# Reviewing a minibinder against the arsenical resistance operon repressor

The binder covers a surface of the arsenical resistance operon repressor that runs from a group of helices across to the adjoining strands and loop. Small polar and hydrophobic side chains share this surface with several long, positively charged ones. All structures and outcomes described here are computed predictions, and none comes from an experiment.

Target sequence: MREPLNATSAIEMAARFKALADPVRLQLLSSVASHAGGEACVCDISARVEVSQPTISHHLKVLRDAGLLTSQRRASWVYYAVVPAALNALSTLLSVQADTAPTAGAPA

Starting binder, 66 residues: SEEEYRRFLNAVNAALYLGIDEGDYEEAKRIALEQLKRVEGKDPKMEKIVKEVIAYIEKLEAEQNQ

Folding the sequences together gives this model.
Amino acid sequence: MREPLNATSAIEMAARFKALADPVRLQLLSSVASHAGGEACVCDISARVEVSQPTISHHLKVLRDAGLLTSQRRASWVYYAVVPAALNALSTLLSVQADTAPTAGAPA
Amino acid sequence: SEEEYRRFLNAVNAALYLGIDEGDYEEAKRIALEQLKRVEGKDPKMEKIVKEVIAYIEKLEAEQNQ
């Protein structure tokens, strides 16, 4: 049982989904989220993407501006961390199948 | 080597962060040019990467001045 998304929350969620509406940004977010503590340096984040370093840096900024990541510069290292509350809110919105069925992709 | 490549990537991404997030184009270019000197003529992949970074930082700087 869940309540429909209200107008204010819909605006906030739409902005986050817009930031995620790019295959590279999804890969980058997924990479950061998969590291221990939900935090990684840029060199580890970028290992599996096929775009230039300036493009990676731009995408990471888009994700950060949307509130999905935080960043910290420490000496010559830049680290990015996921924002768990933001990710959990998106997951909760998309969890209809988790509330009523175990998996949507079960073999037929 | 893997360790050398990681240090290189960390440095060029720090330069990008300085340019993109802090607008410190002078320090960003200094770091990127230092990396170019280290890899120039030795590793075509790294050389291409750092040249792209320098060009991007210079583009950001030019856009700010216009």

The binder's first helix supplies most of the starting interface. Its Arg6 and Asp21 form salt bridges with target Asp44 and Arg64, respectively. Between them, binder Leu9, Asn13, Leu16 and Ile20 face the target's helices, while binder Asn10, Ala14, Tyr17 and Leu18 face the strands and loop. From the binder's third helix, Val53 and Tyr56 reach target Pro54. Each variant is made from the best design so far and compared with it.

## L9D and Y17F

The pair L9D and Y17F is predicted to be deleterious. Binder Asp9 keeps leucine's contact with target Cys43 but trades packing against target Gln53 for a hydrogen bond. Binder Phe17 stays against the strands, without the hydroxyl that bonds to target Ser71, and binder Asn13 loses its bond to target Ser57. Either replacement could be responsible, and the starting design stays.

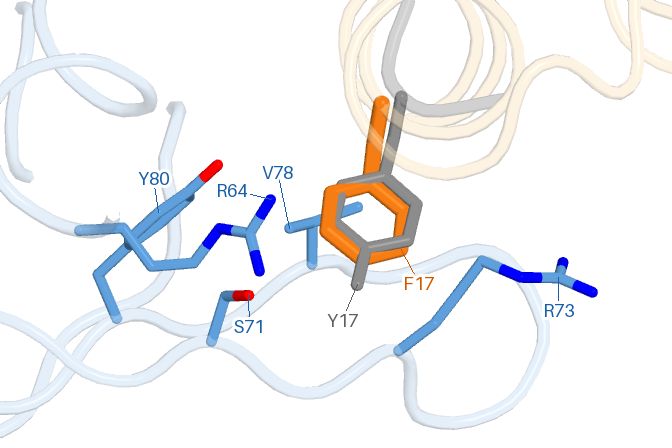
Y17F near target Ser71, Arg73 and Val78, with the old side chain in gray, the new one in orange and target residues in blue. These views use one predicted model apiece and draw its polar contacts as dashes; a bond that most other predictions lack is treated as absent in the text.

## L9N and I20W

With L9N and I20W, predicted binding is greatly reduced. Binder Leu9 originally rests against target Cys43 and Gln53, and binder Ile20 against target Ser57 and Lys61, but the variant cannot be placed reliably. Added polarity at one site or bulk at the other may disturb the fit. Neither replacement is kept.

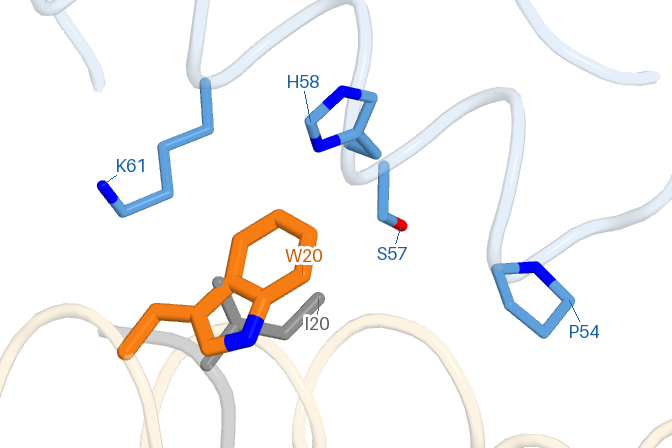
I20W beside target Pro54, Ser57, His58 and Lys61.

## L16A and V53Q

Combining L16A with V53Q reduces predicted binding. Binder Leu16 covers target Gln53, Pro54 and Ser57, and binder Val53 meets the same proline. The variant has no dependable bound structure, though a shorter side chain and a more polar one would plausibly leave that patch less well covered. The starting design remains the best so far.

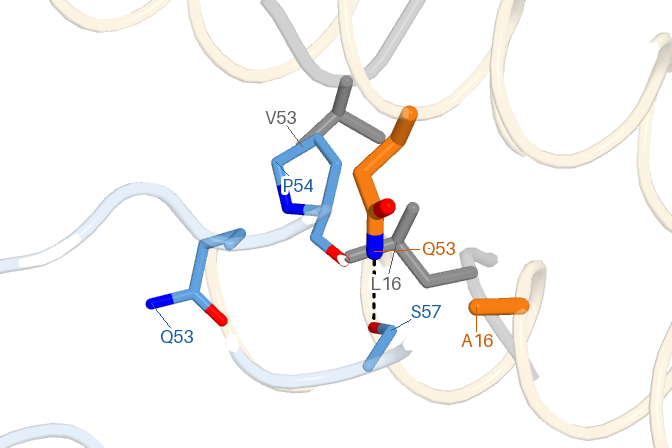
V53Q and L16A around target Gln53, Pro54 and Ser57.

## D21V and K59M

D21V and K59M together are predicted to be beneficial. Binder Val21 gives up aspartate's salt bridge and only grazes target Arg64, while position 59, in the binder's third helix, has no consistent target contact before or after. Binder Tyr17 gains packing against target Ser71, and binder Asn13 loses its bond to target Ser57.

These contacts do not readily explain the gain, but they suggest that the salt bridge is dispensable. Both replacements are carried forward.

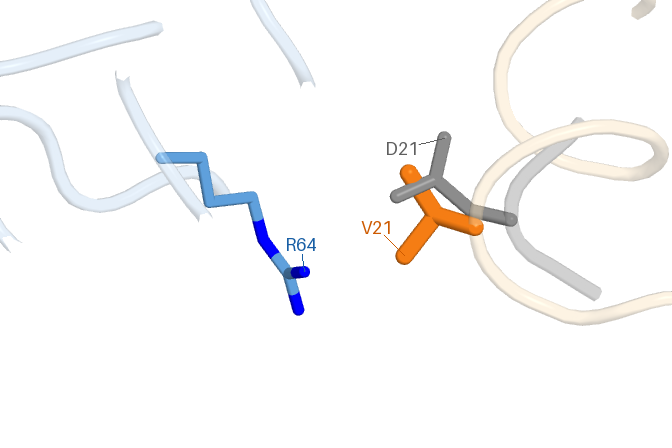
D21V next to target Arg64.

## V21E and Y56M

Predicted binding is sharply reduced by V21E with Y56M. Binder Glu21 restores a salt bridge to target Arg64 and also lies against target Lys61. Binder Met56 still meets target Pro54, now joined by binder Glu52. The added contacts do not account for the decline, although losing an aromatic ring against proline might contribute. The pair is dropped.

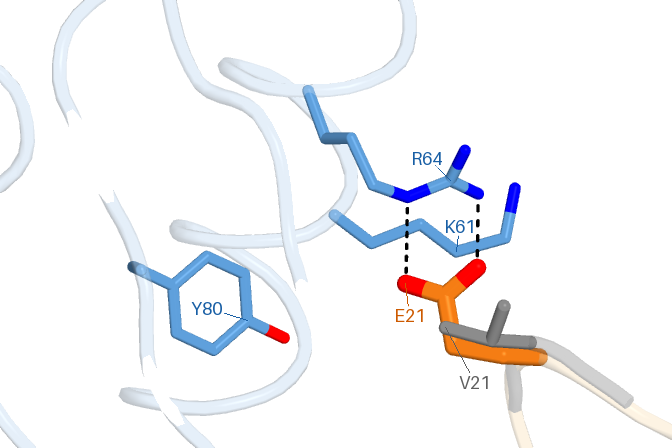
V21E with target Lys61, Arg64 and Tyr80.

## N13Y, A14S and G19A

The combination of N13Y, A14S and G19A greatly improves predicted binding. Binder Asn13 touches target Val42 and hydrogen-bonds to target Gln53; the tyrosine replacing it nestles among target Val42, Cys43, Gln53 and Ile56 and bonds to target Ser46. Binder Ser14 remains marginal to the interface, and binder Ala19, like the glycine, makes no lasting contact.

A ring filling a partly hydrophobic site is the likeliest explanation, but alanine may also steady the helix, and the effects are not separated. All three replacements are kept.

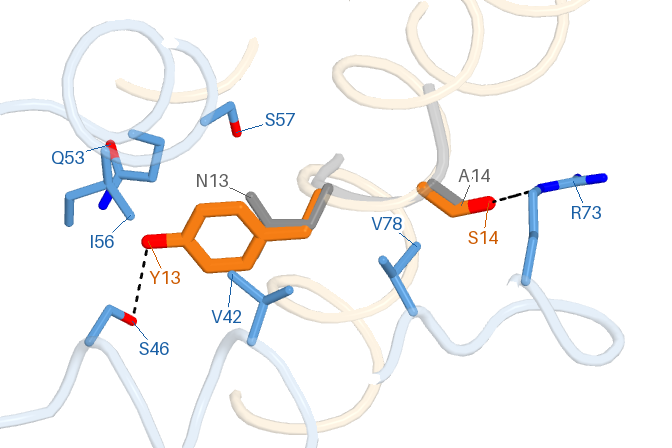
N13Y and A14S among target Val42, Ser46, Gln53, Ile56 and Arg73.

## N10T and I20L

With N10T and I20L, predicted binding is improved. Binder Thr10 retains asparagine's contact with target Trp77 but not with target Cys43. Binder Leu20 meets target Ser57 and Lys61 just as isoleucine does, and binder Ile49 now reaches target Gln53. The contacts change little, so a subtler fit or leucine's preference for helices may be involved. Both replacements join the best design so far.

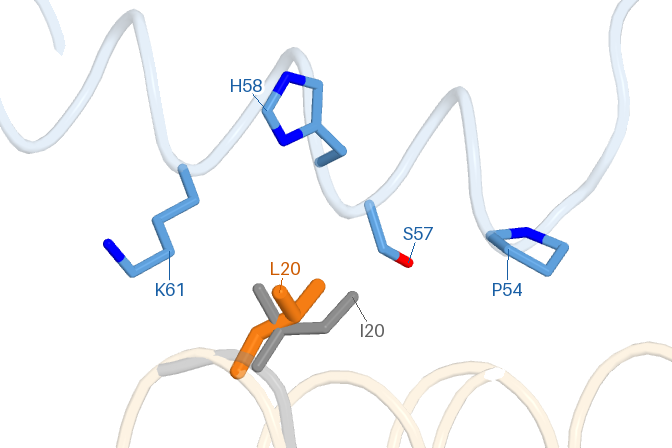
I20L beside target Pro54, Ser57, His58 and Lys61.

## Y17R and E22Y

Y17R with E22Y is predicted to be strongly deleterious. Binder Tyr17 bonds to target Ser71 and lies against target Arg73, Val78 and Tyr80, whereas binder Glu22 only brushes that arginine. No trustworthy bound arrangement emerges for the variant. Placing a positive charge near target Arg73 while removing a negative one may cause repulsion, and the pair is discarded.

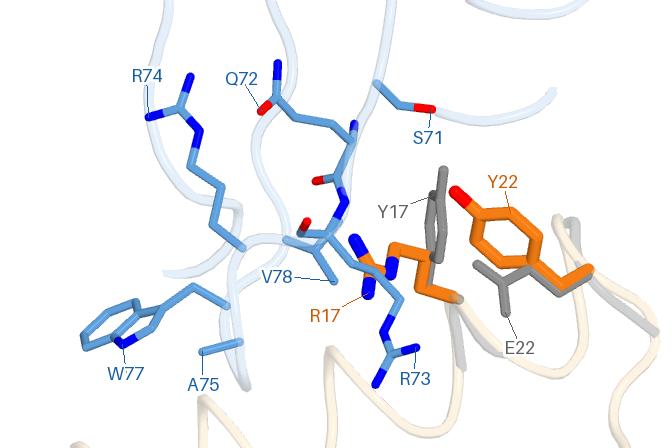
Y17R and E22Y laid onto the earlier design's pose, near target Ser71, Arg73 and Val78.

## Y13F and Y17E

Making both Y13F and Y17E greatly reduces predicted binding. Binder Phe13 stays in its site but cannot hydrogen-bond to target Ser46. Binder Glu17 keeps a bond to target Ser71 and adds a salt bridge to target Arg64, yet the ring's packing across the strands disappears, as does binder Leu18's contact with target Arg73. The new charge pair apparently cannot offset these losses, so both tyrosines stay.

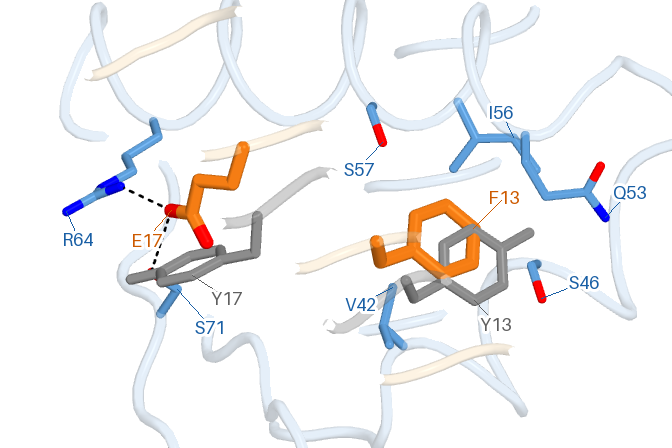
Y13F and Y17E with target Val42, Ser46, Ile56, Arg64 and Ser71.

## R6Y and Y17W

R6Y and Y17W are predicted to be highly deleterious together. Binder Tyr6 exchanges the salt bridge with target Asp44 for contact with target Cys43 and Trp77. Binder Trp17 still bonds to target Ser71 but no longer reaches target Tyr80, and binder Val21 leaves target Lys61. The lost charge pair or the larger ring could be at fault, and neither replacement is retained.

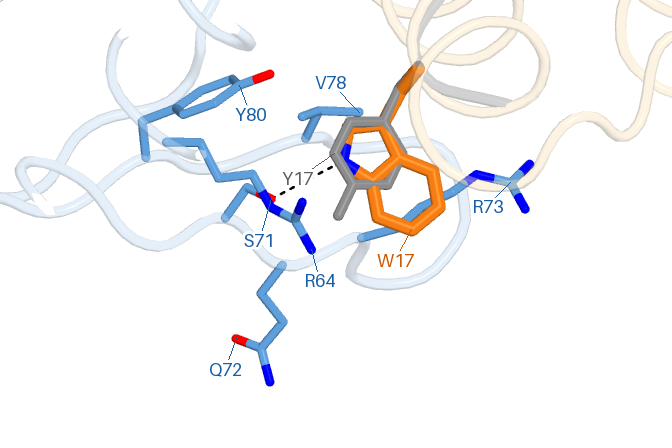
Y17W against target Ser71, Arg73, Val78 and Tyr80.

## V21E and Y56F

Predicted binding is reduced when V21E accompanies Y56F. Binder position 21 shifts from contact with target Lys61 to a salt bridge with target Arg64, binder Phe56 stays on target Pro54, and binder Tyr17 loses target Tyr80. Again the bridge brings no net benefit, although a change at binder position 56 confounds both glutamate variants. The pair is set aside.

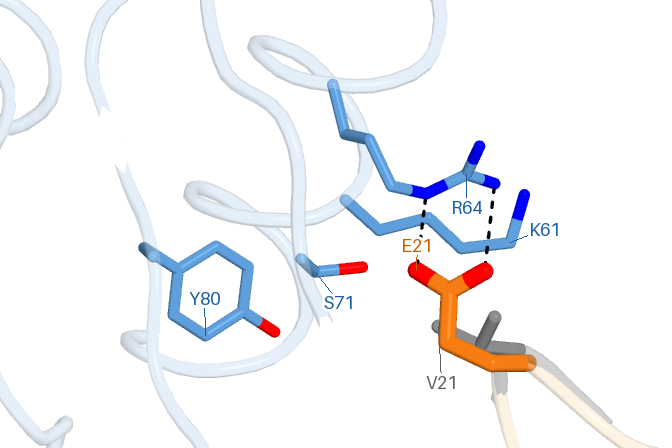
V21E near target Lys61, Arg64, Ser71 and Tyr80.

## R6F and Y56L

For R6F with Y56L, the prediction is a large reduction in binding. Phenylalanine cannot reproduce binder Arg6's salt bridge to target Asp44, and leucine removes the binder's ring from target Pro54. Either loss may matter, but the variant's placement is too uncertain to assign new contacts. The best design so far stands.

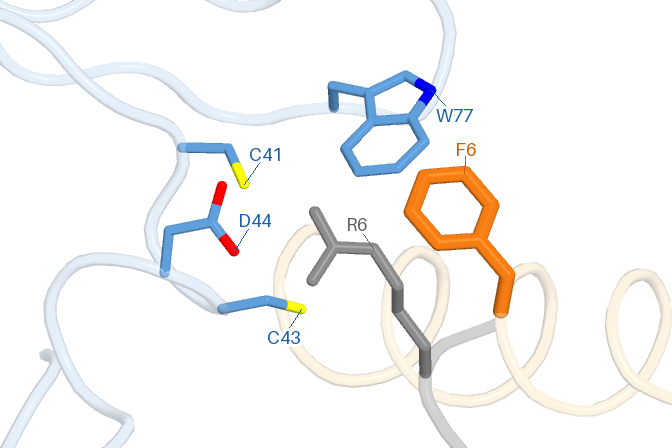
R6F laid onto the earlier design's pose, beside target Cys41, Cys43, Asp44 and Trp77.

## S14E and L20I

The pairing of S14E and L20I is predicted to be about neutral. Binder Glu14 turns serine's glancing contacts into a salt bridge with target Arg73 and packing against target Ser76. Binder Ile20 keeps leucine's partners, target Ser57 and Lys61. The effects may each be small or may cancel, and neither replacement is adopted.

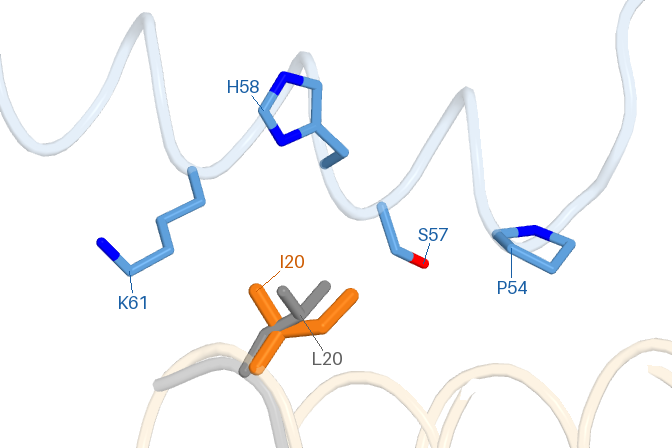
L20I with target Pro54, Ser57, His58 and Lys61.

## V21W and Y56W

Introducing V21W and Y56W greatly reduces predicted binding. Binder Trp21 touches target Arg64 as well as Lys61, and binder Trp56 remains on target Pro54. Binder Thr10 gains target Ser76, while binder Tyr17 loses target Tyr80. The bulky rings may unsettle nearby packing, though the contacts hardly explain so large an effect. Both are rejected.

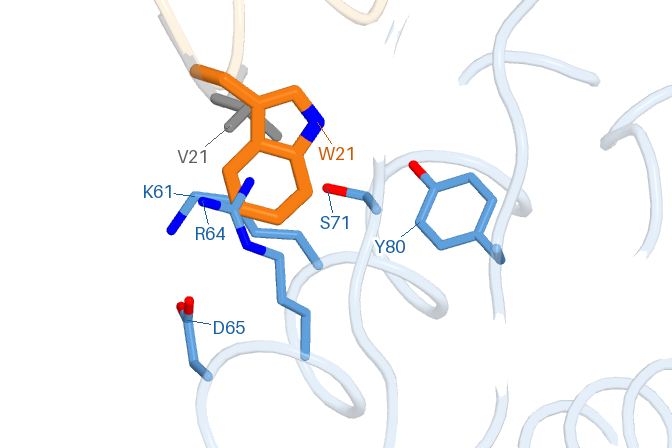
V21W near target Lys61, Arg64, Asp65 and Tyr80.

## Y13W, S14Y and L20N

Together, Y13W, S14Y and L20N are predicted to be strongly deleterious. Binder Trp13 occupies the tyrosine's site without its hydrogen bond to target Ser46. Binder Tyr14 gains a bond to target Arg73, and binder Asn20 bonds to target Ser57 in place of leucine's packing. Binder Val21 shifts from target Lys61 to Arg64, and binder Ile49 loses target Gln53. The new polar contacts seem insufficient compensation, and nothing is carried forward.

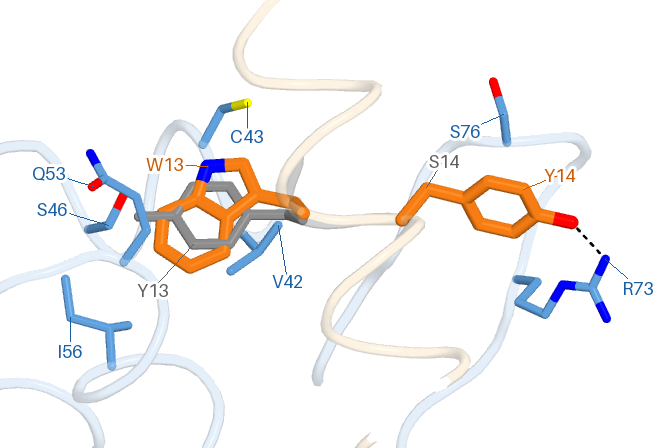
Y13W and S14Y among target Val42, Ser46, Gln53, Arg73 and Ser76.

## Y5L and I49R

Y5L with I49R reduces predicted binding. Both loosen the binder's contact with target Gln53: binder Leu5 loses tyrosine's faint touch, and binder Arg49 only skims the residue that isoleucine rests against. Binder Thr10 and Val21 pick up target Ser76 and Arg64, respectively, apparently without making up the difference. The variant is not kept.

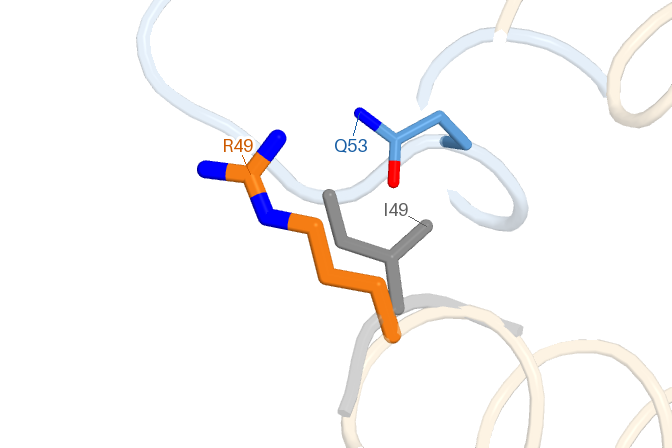
I49R next to target Gln53.

## Y13M and S14I

Predicted binding is much reduced with Y13M and S14I. Methionine lacks both the ring and the hydroxyl that binder Tyr13 presents to target Val42, Ile56 and Ser46, and isoleucine adds branched bulk where binder Ser14 skirts target Ser76. Either could spoil the fit, but no reliable complex is available to show how. Both are dropped.

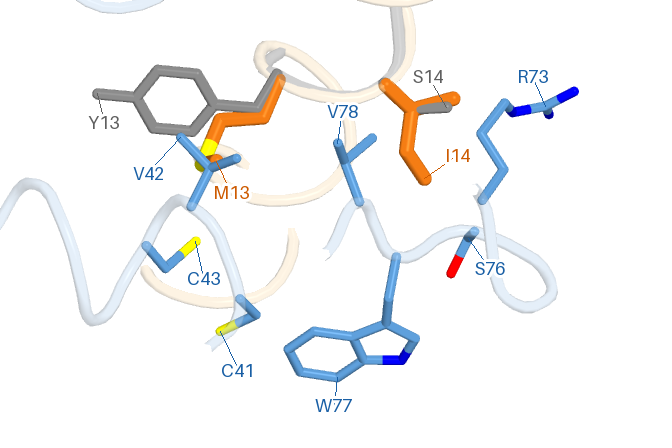
Y13M and S14I laid onto the earlier design's pose, near target Val42, Cys43, Arg73 and Ser76.

## S14Y and L16S

S14Y plus L16S is predicted to be highly deleterious. Binder Tyr14 again bonds to target Arg73, but binder Ser16 offers only a hydrogen bond to target Gln53, where leucine covers target Gln53, Pro54 and Ser57. Binder Leu9 and Val12 also lose that glutamine, although binder Val53 gains it. Thinner hydrophobic packing is a plausible cause, and the pair is discarded.

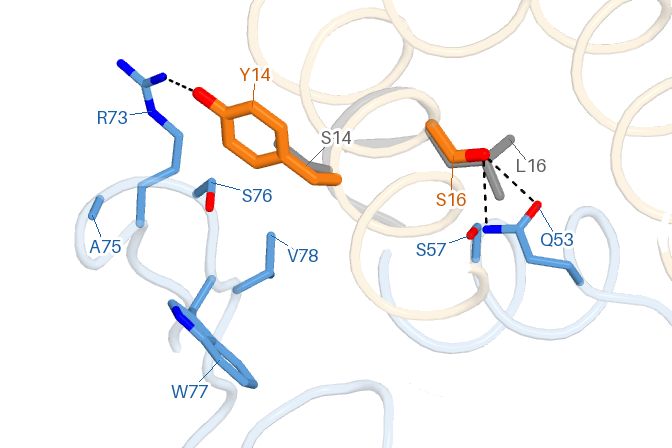
S14Y and L16S with target Gln53, Ser57, Arg73 and Ser76.

## R6N, L20P and Y56F

With R6N, L20P and Y56F, predicted binding is greatly reduced. The binder loses the charge that pairs with target Asp44, the leucine against target Ser57 and Lys61, and the hydroxyl of the ring beside target Pro54. How the variant would sit is unresolved. Proline may distort the first helix, but its effect is not isolated. None of these replacements is kept.

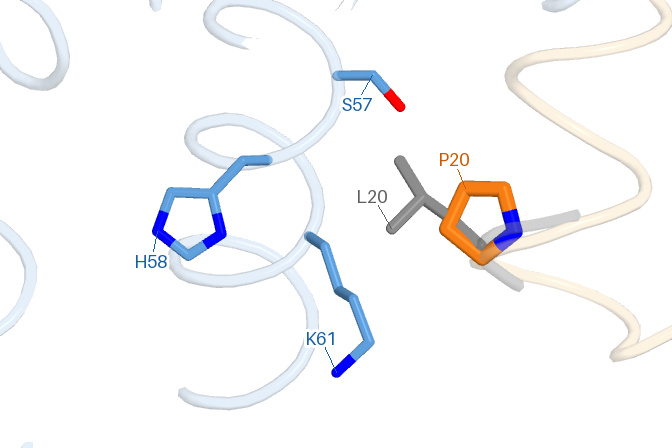
L20P beside target Ser57, His58 and Lys61.

## The resulting design

The best design overall carries N10T, N13Y, A14S, G19A, I20L, D21V and K59M. Its predicted binding is greatly improved over the start, and its interface is modelled with confidence.

Final sequence: SEEEYRRFLTAVYSALYLALVEGDYEEAKRIALEQLKRVEGKDPKMEKIVKEVIAYIEMLEAEQNQ

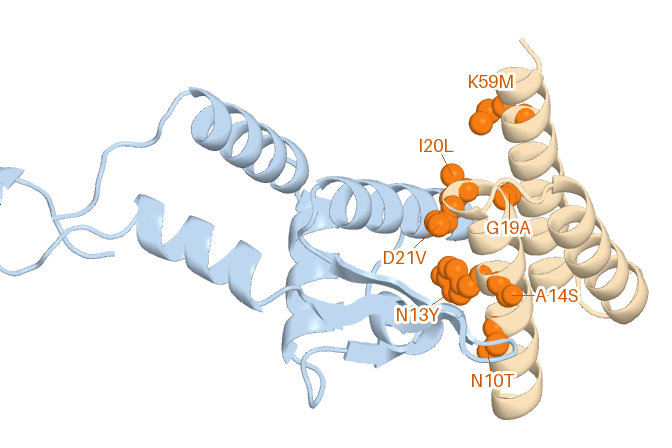
The whole final complex, with the target in pale blue, the binder in pale orange and side chains that differ from the start as orange spheres.

## What the predictions favor against this target

The predictions favor a binder helix anchored by tyrosines that combine packing with a hydrogen bond. Binder Tyr13 fits among target Val42, Cys43, Gln53 and Ile56 while bonding to target Ser46, and binder Tyr17 spans target Arg73, Val78 and Tyr80 while bonding to target Ser71. Every variant that replaces either tyrosine fares worse, even with another aromatic residue.

Around these anchors, mostly hydrophobic side chains are favored. Binder Leu9, Val12, Leu16 and Ile49 surround target Gln53, binder Val53 and Tyr56 cover target Pro54, and the moderately sized binder Leu20 and Val21 lie along target Lys61. The charge pair that appears worth keeping joins binder Arg6 to target Asp44, whereas added salt bridges to target Arg64 or Arg73 bring no net predicted gain.

The predictions discourage trading packing for polar contacts at binder positions 9, 16, 17 and 20, shrinking binder Leu16, placing tryptophan at binder position 20 or 21, and putting proline in the first helix. Because every variant combines replacements, these preferences are inferred from patterns across variants, and no single replacement's contribution is established.